The target is the antitoxin Xre/MbcA/ParS-like toxin-binding domain-containing protein from Eubacteriales, and its sequence may be one domain of a longer chain.

Target sequence: MDMLEFFLNEYEEEAWNRFASCFEDVNIQINGVPQEIVNVIFNILGDNTGYDWLHKSLHKFDGKSAIELLKTKKGEKALKAFIMRLPN

Starting binder sequence: PRAAEAMMEELLREARRLAEEQPEIFEDLLEEDEDEDEFGWLDFFAILPPAALRRFRAAWRALRERLGVNTREFWRRFYRRFRDWLRRRRQ

Predicted structure:
Amino acid sequence: MDMLEFFLNEYEEEAWNRFASCFEDVNIQINGVPQEIVNVIFNILGDNTGYDWLHKSLHKFDGKSAIELLKTKKGEKALKAFIMRLPN
Amino acid sequence: PRAAEAMMEELLREARRLAEEQPEIFEDLLEEDEDEDEFGWLDFFAILPPAALRRFRAAWRALRERLGVNTREFWRRFYRRFRDWLRRRRQ
């Protein structure tokens, strides 16, 4: 199964907005990453771990990193759906 | 600390039961490098069926509020124990 298409089909914008609203803003900005995603990832994974994860090659996405997925709207939606599965 | 360990054991029991009932779910986890301890627990959550996902998230939410445990440390330990069990089982 193509994991990008799987997560893309699970994505719901209202669910993401509710999920993301629960996380405090962080004073860190990462080029190419929407601030709402930075806020979520840094609150879940912590400082250095969150940064490292955003650059990590993801086997489930054919070796693409989160930053690479964020270059397209489909990739961004799939990434958000993936993130929403994480414990918070 | 006893509550966190008790929850860990309960979650491990549920994960092991799922693996016994639907072993194909976790095939990809066995193929990943052992050096992925830092982030491997994220992949565990990516593949859970919806009912199992809801159970794990609910259990975590209840534990988090009571004990103030570090999420990353807890799930890294959980994942390491579960993967070790999976590997021995395949042996």

Every structure and every outcome described here was computed by a structure prediction model; none was measured in a laboratory.

The first step took the starting design as the reference and made three neighbouring changes on the binder's helix 3: D43Q + F45L + A46F. Predicted affinity decreased. In the reference, F45 packed against the target's P87 and A46 against its F82, and the backbones of both hydrogen-bonded to the target's R85. D43 only grazed the target's K60. With all three changes, the model no longer settled on a trustworthy placement of the binder, so the new contacts cannot be read. A likely reason is size: phenylalanine is far bulkier than alanine, and A46 sat directly against the target. The changes came together, however, so none can be blamed alone. The starting design remained the reference.

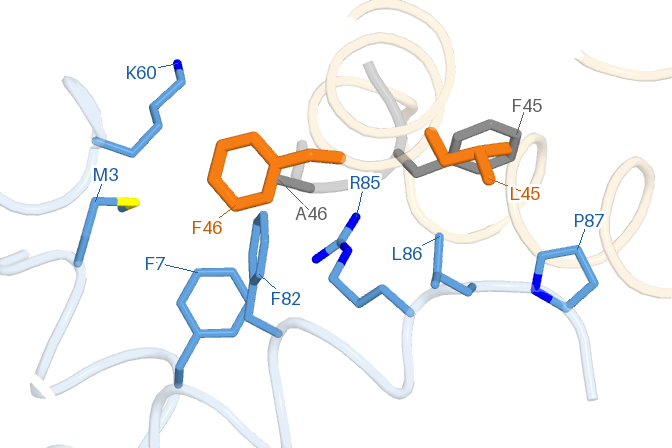
A46F and F45L on the binder, with the old side chains in gray, the new ones in orange and the target's M3, F7, K60, F82, R85, L86 and P87 in blue. These views use one predicted model apiece and draw its polar contacts as dashes; a bond that most other predictions lack is treated as absent in the text.

The second step altered three aromatic residues, two on helix 3 and one on helix 5: F39W + W41V + W75M. Predicted affinity decreased. F39 had been packed among the target's T49, D52, W53 and K56, W41 against L45 and P87, and W75 against P87. After the changes the model had no dependable pose to offer. Two of the three replacements removed an aromatic ring that had faced P87, and proline often packs well against flat rings, which may have contributed. The trio does not show which change mattered most. The reference was unchanged.

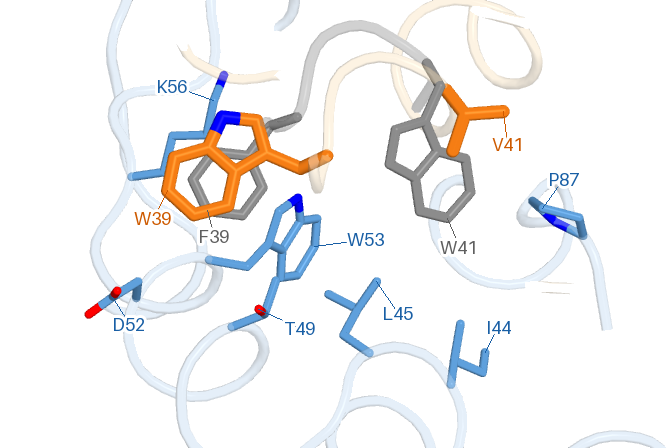
F39W and W41V on the binder, near the target's I44, L45, T49, D52, W53, K56 and P87.

The third step returned to F45 and A46 and added a position on helix 4: F45M + A46V + R61M. Predicted affinity decreased. R61 had no lasting contact with the target, whereas F45 and A46 again gave up known packing against P87 and F82. The model again could not place the binder reliably. Valine is a smaller addition than phenylalanine at position 46, but it is still bulkier than alanine, so crowding remains a possible explanation. With three changes at once it cannot be confirmed. The starting design stayed the reference.

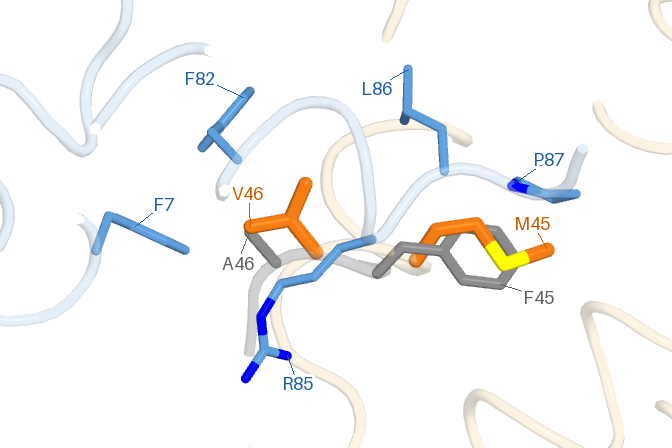
A46V and F45M on the binder, near the target's F7, F82, R85, L86 and P87.

The fourth step made one change on helix 3, E38R. Predicted affinity increased. E38 had hydrogen-bonded to the target's T49. R38 instead packed against the target's D52 and formed a salt bridge with it. Elsewhere, the binder's E36 lost its salt bridge with K56, and R72 exchanged a hydrogen bond to T49 for packing against I44. The probable reason is charge: a positive side chain suits a neighbouring aspartate better than a negative one does. E38R was carried forward, and the design containing it became the reference.

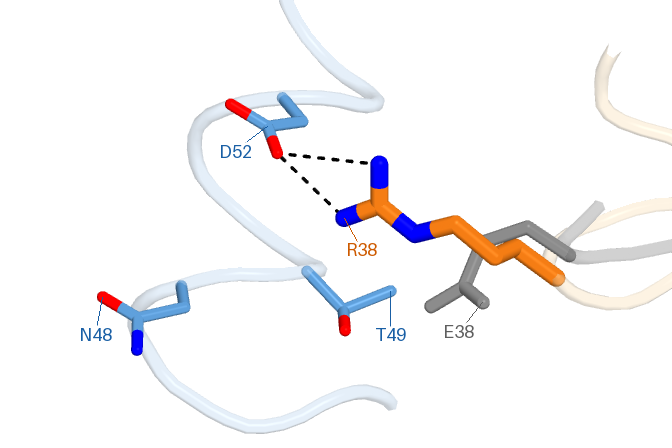
E38R on the binder, near the target's N48, T49 and D52.

The fifth step changed another helix 3 residue, D43T. Predicted affinity stayed about the same. D43 had only brushed against the target's K60, and T43 did likewise. An acid near a lysine might have been expected to matter, but the contact was slight in both versions, which fits the flat result. The change was not kept.

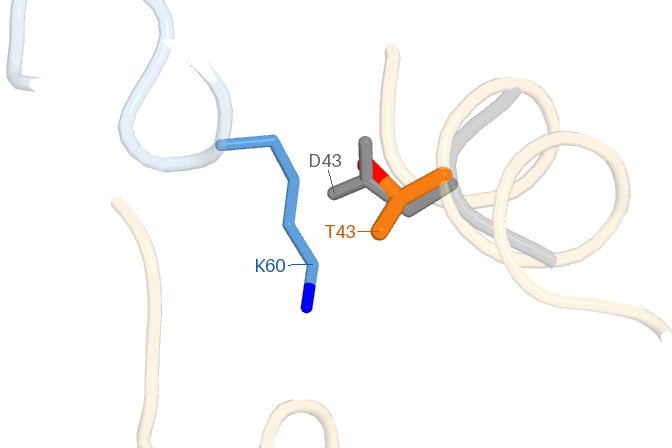
D43T on the binder, near the target's K60.

The sixth step tested F39W by itself. Predicted affinity decreased. F39 was packed among the target's T49, D52, W53 and K56, and with tryptophan there the model lost its confident placement. Tryptophan is also aromatic and nonpolar, so the likeliest difference is its larger size. Because this was a single change, it shows that F39W is unfavourable in the model without W41V or W75M beside it. The reference kept F39.

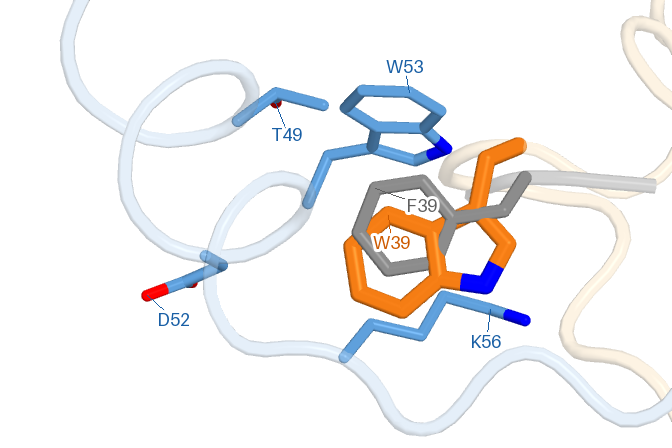
F39W on the binder, near the target's T49, D52, W53 and K56.

The seventh step spread three changes over helices 1, 3 and 4: A6E + L42I + W60R. Predicted affinity decreased. Position 6 had no steady contact with the target before or after. L42 had packed against L45, W53 and L86; I42 kept all three and added F82. W60 had packed against P87, and R60 touched both P87 and N88. The listed contacts were therefore kept or extended, and they do not explain the decrease. Nor can it be assigned to any one of the three. The reference did not change.

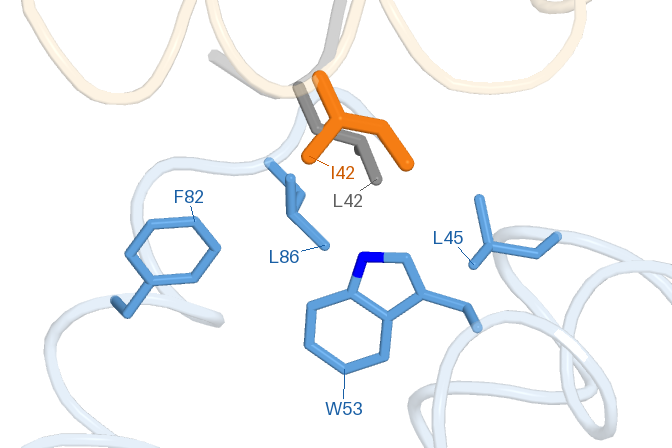
L42I on the binder, near the target's L45, W53, F82 and L86.

The eighth step replaced the arginine gained earlier on helix 3, R38Y. Predicted affinity decreased. R38 had both packed against the target's D52 and paired with it in a salt bridge. Y38 did neither and made only a faint contact with T49, although the binder's W60 gained packing against N88. Tyrosine carries no positive charge to offer the aspartate, which is the simplest explanation. R38 was retained.

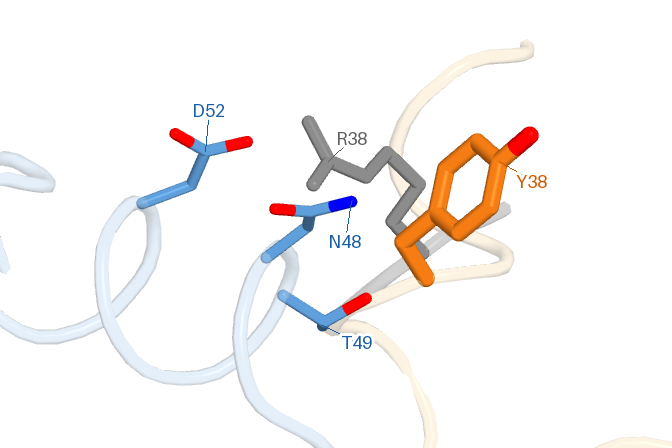
R38Y on the binder, near the target's N48, T49 and D52.

The ninth step combined changes on helices 3, 4 and 5: F39V + L53M + R76Q. Predicted affinity decreased by a large margin. F39 had filled the space among T49, D52, W53 and K56, and L53 had packed against the target's R85, while R76 had no steady contact. The model gave no pose worth trusting afterwards. Valine is smaller than phenylalanine and lacks its ring, so lost packing at position 39 is a reasonable suspicion, but L53M may have contributed as well. None of the three was kept.

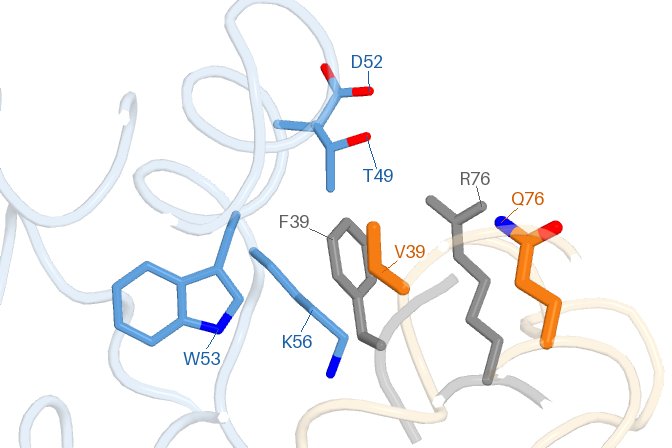
F39V and R76Q on the binder, near the target's T49, D52, W53 and K56.

The tenth step changed a helix 4 residue, R55E. Predicted affinity increased. Neither R55 nor E55 made a steady contact with the target, and no other contact was recorded as gained or lost. The interface therefore offers no explanation. An effect within the binder itself is possible, but the contacts cannot show one. R55E was carried forward, joining E38R in the new reference.

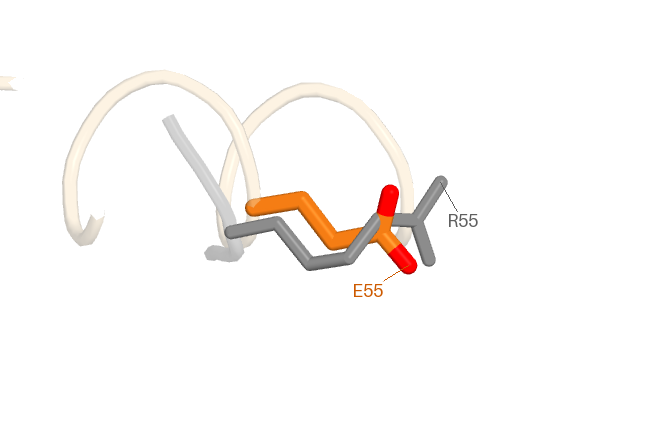
R55E on the binder, with no target residue close enough to be drawn.

The eleventh step put the original residue back at position 38, R38E, now alongside E55. Predicted affinity decreased. E38 recovered its hydrogen bond to the target's T49 but gave up the packing and salt bridge with D52. The binder's D33 also lost a salt bridge with K56. A negative side chain near D52 probably meets repulsion where arginine found attraction, and one hydrogen bond did not make up for that in the prediction. The reference kept R38.

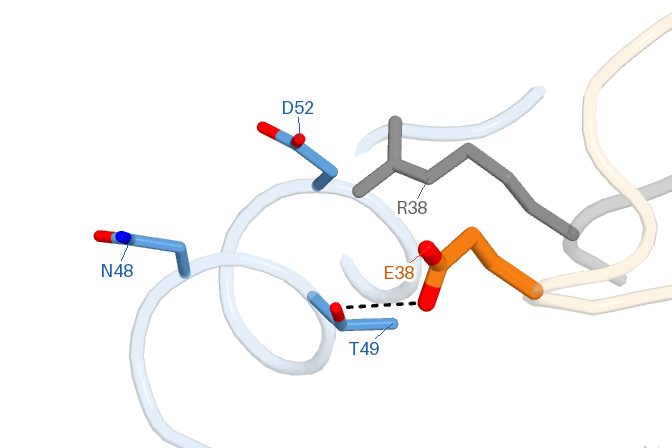
R38E on the binder, near the target's N48, T49 and D52.

The twelfth step changed one residue on helix 3 and two on helix 4: W41Y + R57W + W60D. Predicted affinity increased by a large margin. W41 had packed against L45 and P87; Y41 kept only P87. R57 had hydrogen-bonded to the backbone of the target's M84, whereas W57 hydrogen-bonded to the backbone of R85 and also packed against that residue. W60 had touched P87 and N88, and D60 kept just P87. The backbone hydrogen bond from F45 to R85 disappeared. The new packing at W57 is the clearest gain, and a large aromatic side chain can cover more surface than arginine's slender one. Still, the three changes were made together, so the credit belongs to the set. All three were carried forward in the new reference.

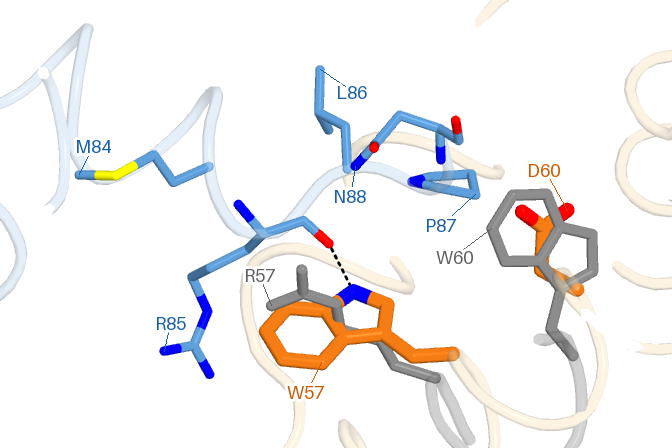
R57W and W60D on the binder, near the target's M84, R85, L86, P87 and N88.

The thirteenth step went back to helix 3 with F39D. Predicted affinity decreased by a large margin. F39 still packed among T49, D52, W53 and K56, and with aspartate in its place the model could not find a confident pose. Aspartate is small and charged, so it cannot replace the nonpolar packing against W53, and it would also bring a second negative charge close to D52. The reference kept F39.

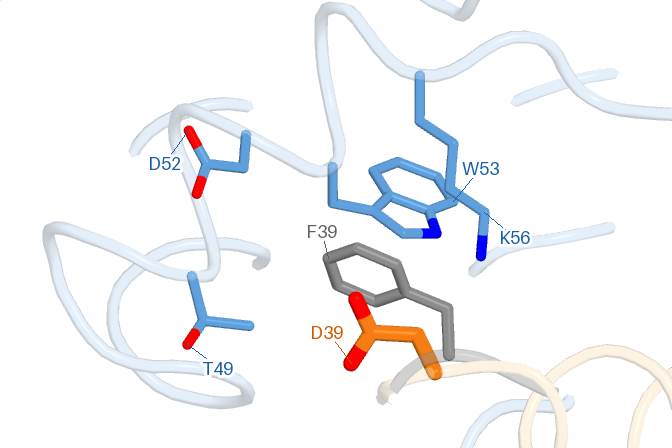
F39D on the binder, near the target's T49, D52, W53 and K56.

The fourteenth step changed one helix 4 residue, L53V. Predicted affinity decreased by a large margin. L53 had packed against the target's R85, and the shorter V53 made only marginal contact with it. Lost reach is the probable reason. L53 was kept.

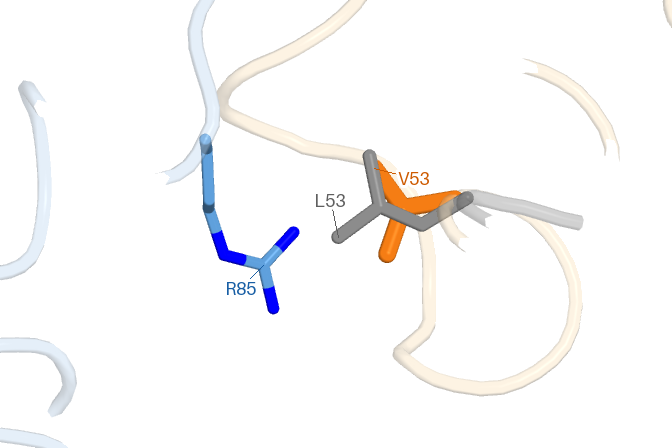
L53V on the binder, near the target's R85.

The fifteenth step tried a larger side chain at the same position, L53F. Predicted affinity decreased by a large margin. F53 still packed against R85, but the neighbouring W57 lost its hydrogen bond to the backbone of R85. The bulkier ring may have disturbed that arrangement. L53 again remained in the reference.

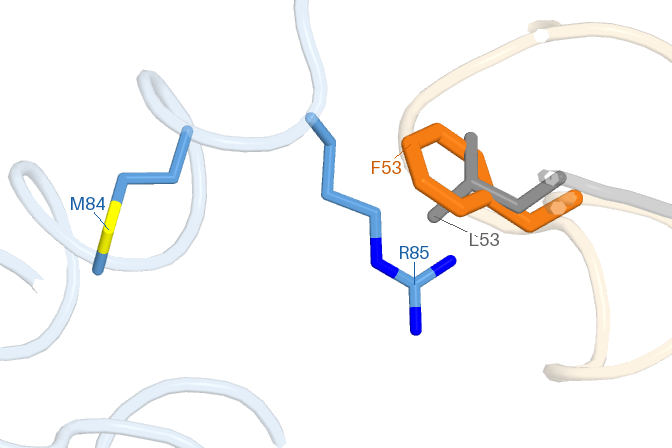
L53F on the binder, near the target's M84 and R85.

The sixteenth step changed a residue near the end of helix 3, I47Y. Predicted affinity decreased by a large margin. I47 had packed against the target's K60, and Y47 did too. The binder's E31 and E32 gained contacts with H59, but D28 lost its salt bridge with K60. That lost charge pairing may have contributed, though it hardly seems enough to account for so large a decrease. The reference stayed as it was.

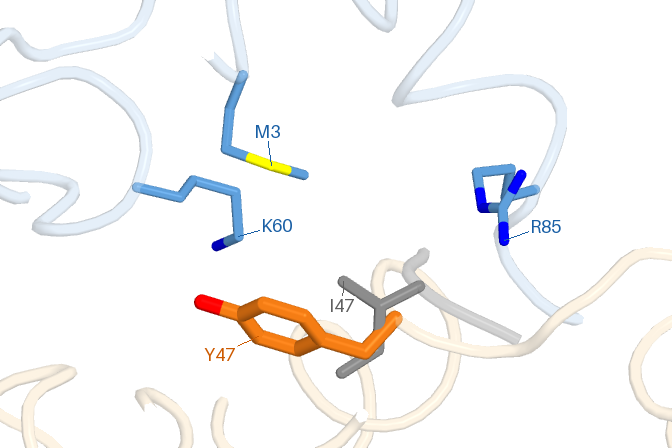
I47Y on the binder, near the target's M3, K60 and R85.

The best design overall was therefore the one from the twelfth step, which differs from the start by E38R, W41Y, R55E, R57W and W60D. Its predicted affinity was far higher than that of the starting design.

Final binder sequence: PRAAEAMMEELLREARRLAEEQPEIFEDLLEEDEDEDRFGYLDFFAILPPAALREFWAADRALRERLGVNTREFWRRFYRRFRDWLRRRRQ

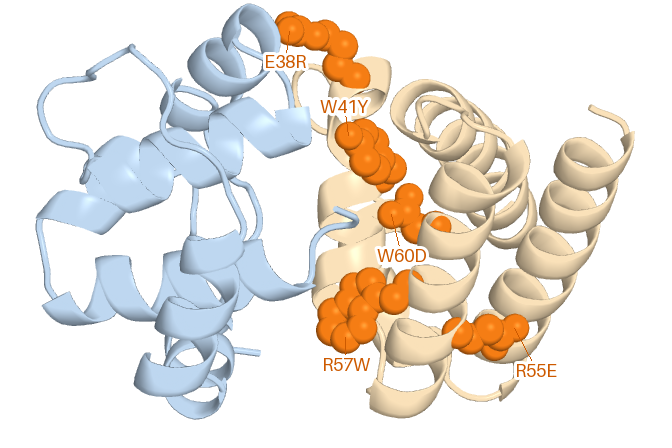
The whole final complex, with the target in pale blue, the binder in pale orange and the side chains that differ from the start as orange spheres.

For this target, the predictions favor a helix 3 that presents a nonpolar face with charges placed at its edges. Position 39 carries much of the interface and needs phenylalanine, set among T49, D52, W53 and K56; tryptophan and aspartate each did worse alone, and valine did worse in company. Position 38, facing D52, favors arginine over glutamate or tyrosine. Position 53 favors leucine, since both valine and phenylalanine cost a great deal beside R85. Position 47 favors isoleucine over tyrosine, for reasons the contacts leave unclear.

Other lessons are less certain. F45 and A46 are best left alone, although their replacements were only tested in groups. Tyrosine at 41, tryptophan at 57 and aspartate at 60 worked well as a set, with their separate shares unknown. Glutamate at 55 helped without touching the target, and position 43 tolerated threonine. Acidic residues such as D28 and D33 suit the lysines K60 and K56. What the predictions advise against is a negative charge facing D52, and any change of size or character at F39 or L53.